# Tuning a nanobody against a CHY-type domain-containing protein

A histidine, with a ring that can both pack and hydrogen-bond, sits beside a tryptophan in a loop of our target, a CHY-type domain-containing protein from leotiomyceta. The surrounding site includes a short helix, a valine and several acidic residues. The binder is a 123-residue nanobody. All structures and binding outcomes here are computed rather than measured.

Target sequence: MTSSPPVVHGVDVTPSTQCAHWHSSLDIIAIKHACCRKFYACIGCHDACEDHRSAVWLKTQRDERAVLCGRCRHVLRVDEYLACGSRCVRCNAAFNPGCKNHWSMYFEMEREPTQSLPPDCSTPGREGGC

Starting nanobody: QLQLVETGGGLVKPGGSLRLSCVVSGFTISWLIMAWVRQAPGKELEWVSTILAVDGRTYYEDSVRGRFTISTDNAKNTLYLQMSSLKPEDTAVYYCARGKSPEDRDLRNFGPWGQGTQVTVSS

Backbone model:
Amino acid sequence: MTSSPPVVHGVDVTPSTQCAHWHSSLDIIAIKHACCRKFYACIGCHDACEDHRSAVWLKTQRDERAVLCGRCRHVLRVDEYLACGSRCVRCNAAFNPGCKNHWSMYFEMEREPTQSLPPDCSTPGREGGC
Amino acid sequence: QLQLVETGGGLVKPGGSLRLSCVVSGFTISWLIMAWVRQAPGKELEWVSTILAVDGRTYYEDSVRGRFTISTDNAKNTLYLQMSSLKPEDTAVYYCARGKSPEDRDLRNFGPWGQGTQVTVSS
Repeated sequence: MTSSPPVVHGVDVTPSTQCAHWHSSLDIIAIKHACCRKFYACIGCHDACEDHRSAVWLKTQRDERAVLCGRCRHVLRVDEYLACGSRCVRCNAAFNPGCKNHWSMYFEMEREPTQSLPPDCSTPGREGGC
Repeated sequence: QLQLVETGGGLVKPGGSLRLSCVVSGFTISWLIMAWVRQAPGKELEWVSTILAVDGRTYYEDSVRGRFTISTDNAKNTLYLQMSSLKPEDTAVYYCARGKSPEDRDLRNFGPWGQGTQVTVSS
């Protein structure tokens, strides 16, 4: 039998895993952070709540179950999430496609992994997610 | 590393005004929960105000509500405390700090802290 769904940490986290930073109807994923192995509703929630810098899941770690669907509570592997076309593989709920603009904050990506955080990630109300 | 530097303190007469600034580096202020905390001579640290920078929600200790205004300028990565109608009881070292929850008042959960700026309200 599966264990209880993981606890999602963050600021003003809803049952569907929206947060104070991202609260549209599509902002329904939470990501386990490689650094502390806790689920946060977004990178801003992690940075608001933790004392350490966020670390990325390495390419060798893409089999880790690290992406929680806030609709059905299925936990996707990193590789499944990166390939899912912004939809849950279990329940087909739509995820915010803008979250891919922030993938390098959570996952080791190809090319230019040392680029600074995109400016739109720091602006409230911008399209984004996670 | 998250670094915080306060400025703007000074000597002011009762009824006067000051604006404190806290420049944030190492993190983007718009993600953070920021707070002002003060320590009066011989007293324990006292939470003053909190702002959740992303949506602008603000919280104030009862004795400063209506007199102090917390705000941010996200473009300058700077937190402010506008203080008006100052009283001798407001004399303290004022610190800015990162909070971890907008409603948490347990100062052990705050950090890192700035080095503080002195505000003295006297005749």

Numbering runs sequentially along each chain, not by an antibody scheme. Mutations are always in the binder, and each round starts from the template, the best design so far.

Initially, the binder's first recognition loop, CDR1, sets W31 against that histidine, target H21, and F27 and L32 against target D47. CDR2 reaches target V11, D12, A20 and H21, while CDR3 meets the end of the helix and target D51.

## Round 1: R98F

Variant R98F has far lower predicted affinity for the target than the template.

In CDR3, R98 hydrogen-bonds to the backbone of target D47 and E50 and forms a salt bridge with target D51. The end of a helix exposes carbonyl oxygens, which suit a positive hydrogen-bond donor. Phenylalanine offers neither charge nor donor, a likely cause of the loss, although the variant cannot be placed reliably on the target. R98 stays.

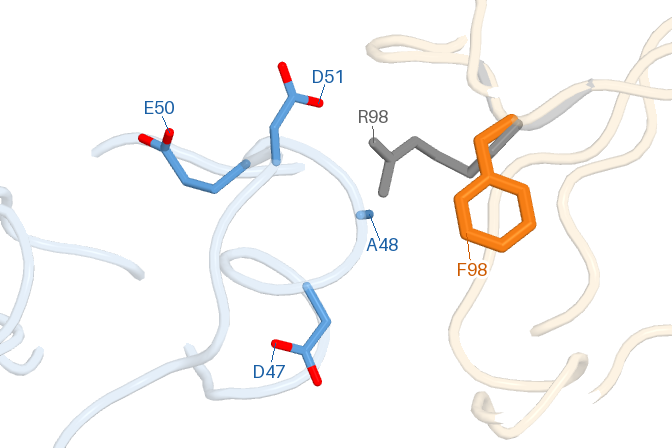
R98F is overlaid on the template's pose near target D47, A48, E50 and D51, with the old side chain gray, the new one orange and target residues blue. Here and below, any dashes link polar atoms that lie close in one sampled model; a bond that most other predictions lack is treated as absent in the text.

## Round 2: W31Y and G99Q

If W31Y and G99Q are made, predicted binding is comparable to the template's.

In CDR1, Y31 keeps the backbone hydrogen bond to target H21 and rests on H21 and G44, but loses tryptophan's reach to target W22, I43 and S122. CDR3 position 99 only grazes target A48, before and after. Elsewhere, binder G26 gains a backbone hydrogen bond to target R53, binder P102 leaves target V11, and binder E103 approaches the similarly charged target D12. Gains and losses may cancel, and neither mutation is kept.

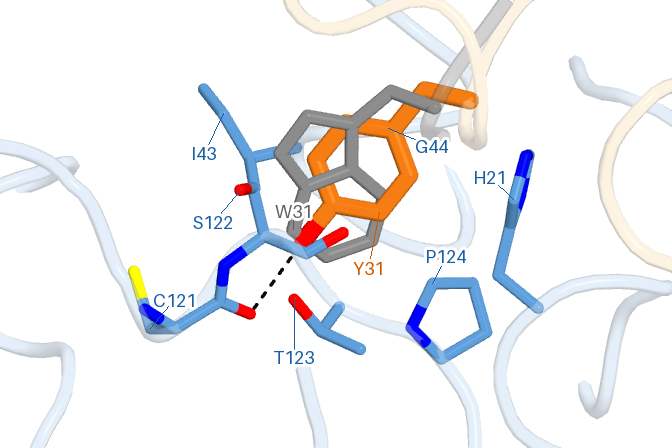
W31Y is shown with target H21, I43, G44 and C121 through P124.

## Round 3: S30G and P102L

The S30G/P102L variant, set against the template, is predicted to be a stronger binder.

Both positions lose packing. In CDR1, S30 rests on target P124, whereas G30 only skims it and target H21. In CDR3, P102 lies against target V11, whereas L102 just brushes V11 and D12. Binder G26, however, gains a backbone hydrogen bond to target R53. Glycine's flexibility may let CDR1 settle better, but that bond also appears in round 2 without a net gain, and neither mutation can be credited alone. Both enter the template.

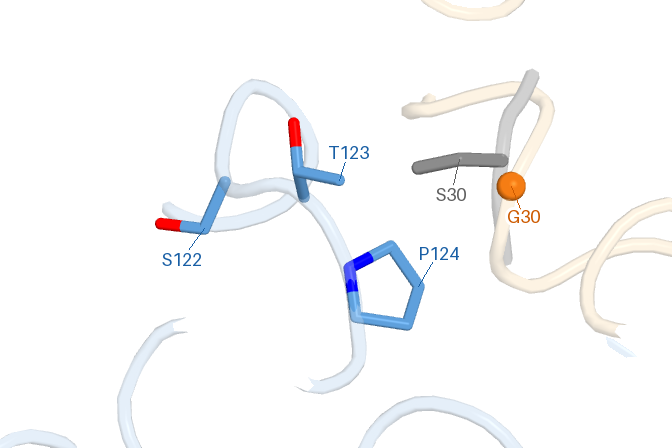
S30G is shown beside target S122, T123 and P124.

## Round 4: T28K and W31K

Seemingly, the T28K/W31K variant's affinity, as modelled, is far lower than the template's.

In the template's CDR1, T28 contacts target D120 and hydrogen-bonds to its backbone, while W31 spreads across target H21, W22, I43, G44, D120 and P124. The variant yields no trustworthy arrangement. A flexible, charged lysine is probably a poor substitute for a broad ring, though losing the threonine could also matter. The pair is dropped.

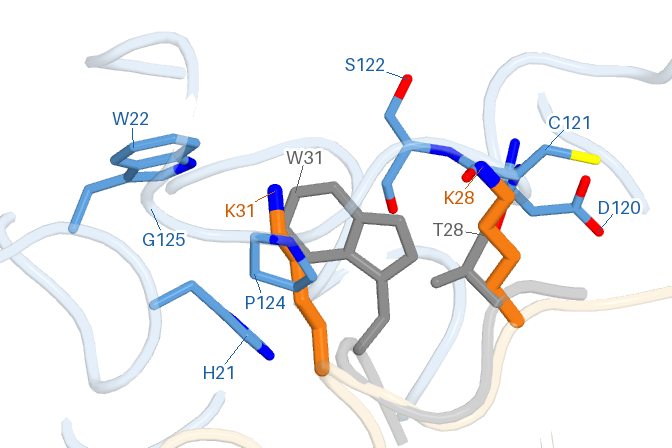
T28K and W31K are overlaid on the template's pose near target H21, W22, D120 and P124.

## Round 5: F27Y

Engineered into the template, the F27Y mutation roughly preserves predicted binding.

Either ring at this CDR1 position lies against target D47 and R53. Tyrosine's hydroxyl adds no modelled hydrogen bond, suggesting that the shared aromatic ring does the work. The template retains F27.

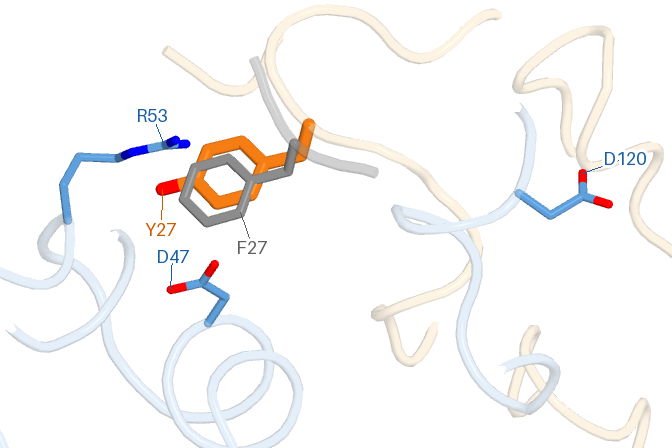
F27Y is shown with target D47, R53 and D120.

## Round 6: R98K

Variant R98K has higher predicted affinity for the target than the template.

Lysine gives up the salt bridge to target D51 but keeps the hydrogen bonds to the backbone of target D47 and E50. It adds another to the backbone of target A48 and packs against that residue. Its compact ammonium group plausibly fits the carbonyls at the helix end better than arginine's wide, flat tip. Together with round 1, this suggests that a positive donor capping the helix matters more than this particular salt bridge. K98 is carried forward.

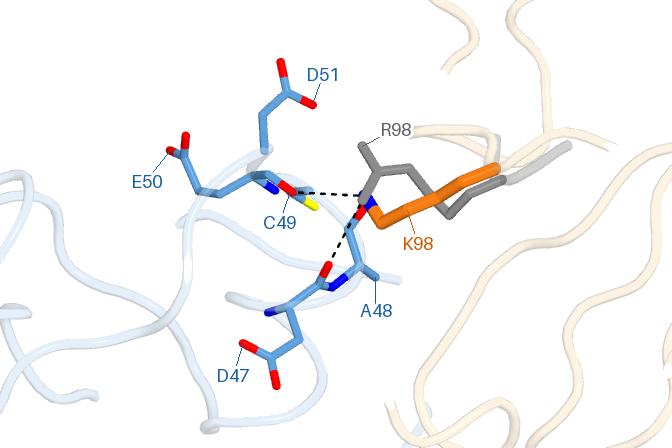
R98K is shown against target D47 through D51.

## Round 7: F27W, T28A and K100R

If F27W, T28A and K100R are made, binding is expected to be comparable to the template's.

In CDR1, W27 adds target H52 to its contacts with D47 and R53. T28 has no stable partner in this template, and A28 only grazes target D120. In CDR3, R100 keeps lysine's packing on target C49 and salt bridge to target D51, so either cation seems to serve. Binder I33 gains target A48, but binder W31 and L102 lose their current contacts with target I43 and V11, respectively, and binder D55 nears the negative target D12. With no net benefit, the template stands.

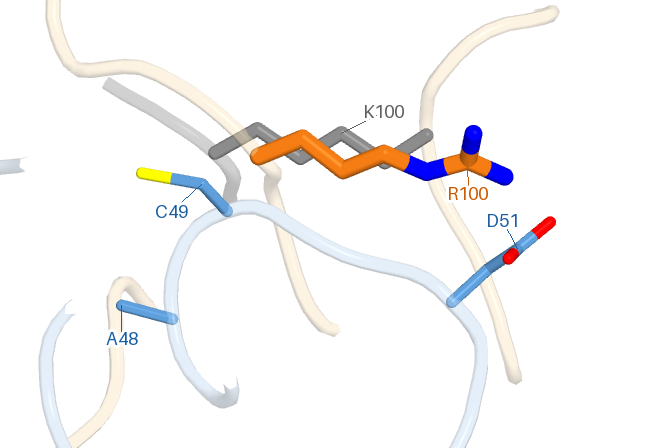
K100R is shown with target A48, C49 and D51.

## Round 8: L32Y

The L32Y variant, set against the template, is predicted to be a far weaker binder.

In CDR1, L32 nestles against target D47 on the helix. Tyrosine is longer and more rigid, and may not fit so close to the helix. This single mutation accounts for the loss, but crowding remains an inference because the variant has no dependable pose. L32 stays.

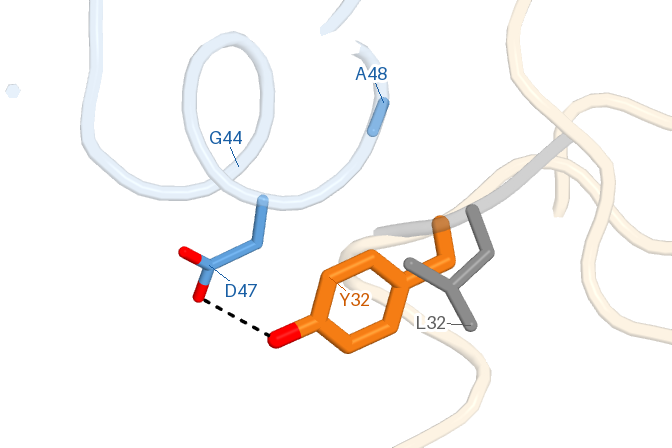
L32Y is overlaid on the template's pose beside target G44, D47 and A48.

## Round 9: W31S and V54P

The W31S/V54P variant's computed affinity appears far lower than the template's.

S31 retains the backbone hydrogen bond to target H21 but loses all of tryptophan's packing on target H21, W22, I43 and G44. In CDR2, P54 keeps valine's contact with target H21 and loses target A20. New contacts from binder I33 to target V11 and binder K98 to target D51 do not compensate. Covering the histidine's surroundings seems important, though the mutations' effects cannot be separated. Neither is kept.

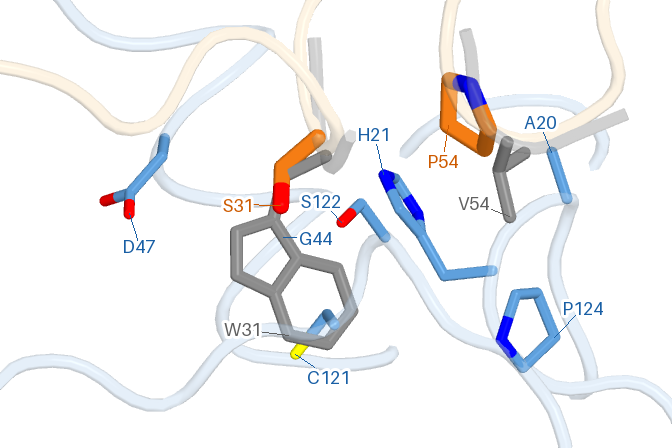
W31S and V54P are shown with target A20, H21, G44 and P124.

## Round 10: T28N, G30S and W31Y

Engineered into the template, T28N, G30S and W31Y leave predicted binding about the same.

Within CDR1, N28 only brushes target P119 and D120, and S30 skims target H21 and C121, so both positions remain peripheral. Y31 keeps the backbone hydrogen bond and the packing on target H21, I43 and G44, exchanging target W22 for P118. As in round 2, another aromatic ring seems able to stand in for tryptophan. The template is unchanged.

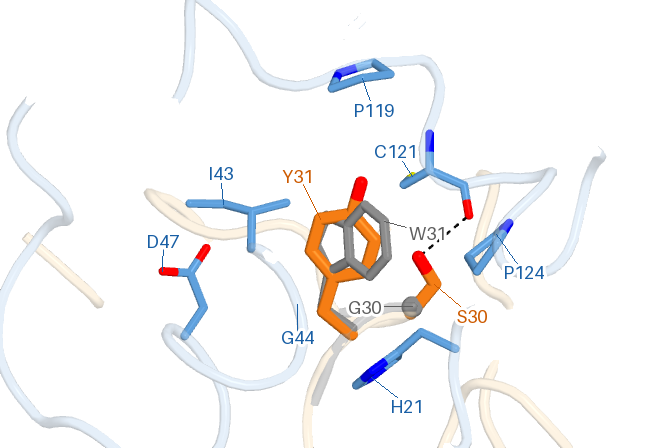
W31Y and G30S are shown with target H21, I43, G44, P119 and C121.

## Round 11: W31Y, V54I and N109Y

Variant W31Y/V54I/N109Y has lower predicted affinity than the template.

Here Y31 holds target H21 and G44 but loses W22 and I43. In CDR2, I54 touches target A20 and H21 as valine does, and CDR3 position 109 has no lasting contact in either form. Binder K98 gains a salt bridge to target D51. Reduced packing at position 31 may contribute, but tyrosine is tolerated in other combinations, so the contacts do not settle the cause. All three are discarded.

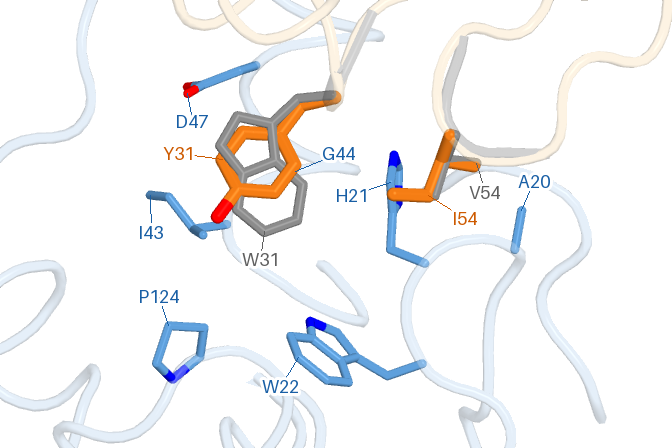
W31Y and V54I are shown with target A20, H21, W22, I43 and G44.

## Round 12: F27Y, G99Q and L107P

If F27Y, G99Q and L107P are made, binding is predicted to be better than the template's.

Y27 lies on target D47 and R53 as phenylalanine does. In CDR3, position 99 still only grazes target A48, and position 107 has no stable target contact before or after. Packing on target A48 passes from binder K98 to binder L32. These small shifts do not explain the gain. Removing a glycine and adding a proline might stiffen CDR3 in a useful shape, but that is conjecture. All three join the template.

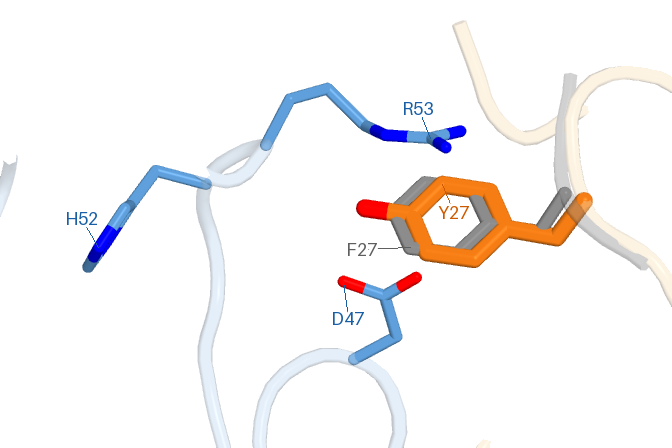
F27Y is shown with target D47, H52 and R53.

## Round 13: Y27T, A53W and R57N

The Y27T/A53W/R57N variant, set against the template, is modelled as a far weaker binder.

No reliable complex emerges, so we reason from the template. Threonine removes the CDR1 ring lying on target D47 and R53. In CDR2, asparagine cannot replace the salt bridge from R57 to target D12, and tryptophan adds bulk where A53 has no steady partner. Any of these could be costly, and none is kept.

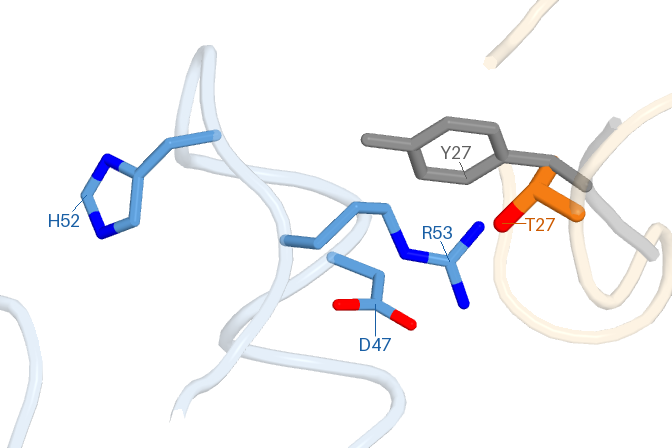
Y27T is overlaid on the template's pose near target D47, H52 and R53.

## Round 14: V54N and Q99Y

Seemingly, the V54N/Q99Y variant's affinity, as computed, is lower than the template's.

In CDR2, N54 still touches target H21 but trades packing on target A20 for a hydrogen bond to its backbone. An amide must shed water to make such a bond, so the trade may be unfavorable. In CDR3, Y99 merely skims target A48, as glutamine does, though it could affect the loop, and binder K98 regains packing on that alanine. The template keeps V54 and Q99.

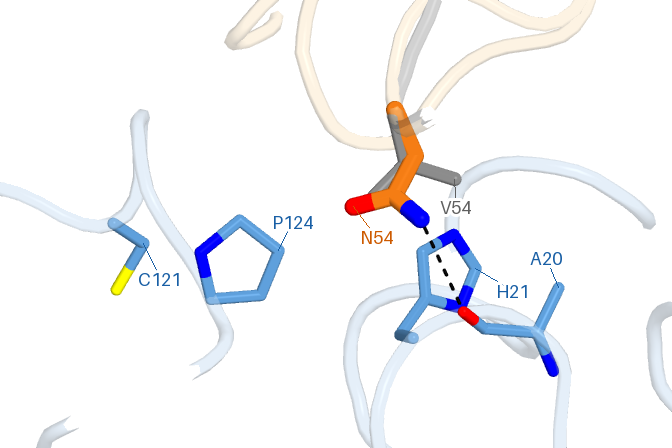
V54N is shown with target A20, H21, C121 and P124.

## Round 15: L52K

Engineered into the template, the L52K mutation greatly loosens predicted binding.

In CDR2, L52 makes a hydrophobic contact with target V11. Lysine instead forms a salt bridge with target D12, while binder R57 loses its own bridge to D12 and binder L102 leaves target V11. The new charge apparently just displaces an existing partner, at the price of nonpolar packing. L52 stays.

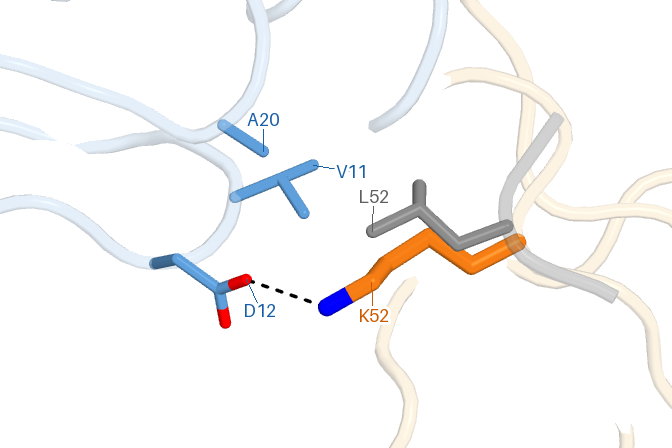
L52K is shown with target V11, D12 and A20.

## What this target wants from a binder

The best design is the template from round 12, carrying F27Y, S30G, R98K, G99Q, P102L and L107P. Its predicted binding is far better than the starting nanobody's, and its interface is modelled with moderate confidence.

Final sequence: QLQLVETGGGLVKPGGSLRLSCVVSGYTIGWLIMAWVRQAPGKELEWVSTILAVDGRTYYEDSVRGRFTISTDNAKNTLYLQMSSLKPEDTAVYYCAKQKSLEDRDPRNFGPWGQGTQVTVSS

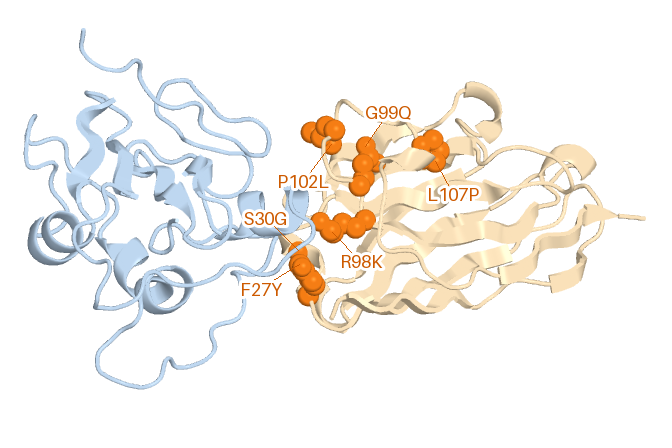
The final complex is shown with the target pale blue, the binder pale orange and side chains that differ from the start as orange spheres.

Around target H21, the predictions favor an aromatic ring at binder position 31, tryptophan or in some combinations tyrosine, beside a compact nonpolar valine at 54. Along the target helix, they favor a ring at binder position 27 against target D47 and R53, and leucine at binder position 32. Target V11 is best served by nonpolar partners, particularly binder L52.

Positive charge is favored in specific places. Lysine at binder position 98 caps the target helix, lysine or arginine at 100 pairs with target D51, and binder R57 pairs with target D12, although the last two positions are never varied alone.

The predictions argue against phenylalanine at binder position 98, tyrosine at 32 and lysine at 52. Less directly, since the evidence comes from combined mutations, they also disfavor removing the rings at 27 and 31 or making 54 polar. On this surface, they tend to reward keeping existing packing over trading it for a new polar contact.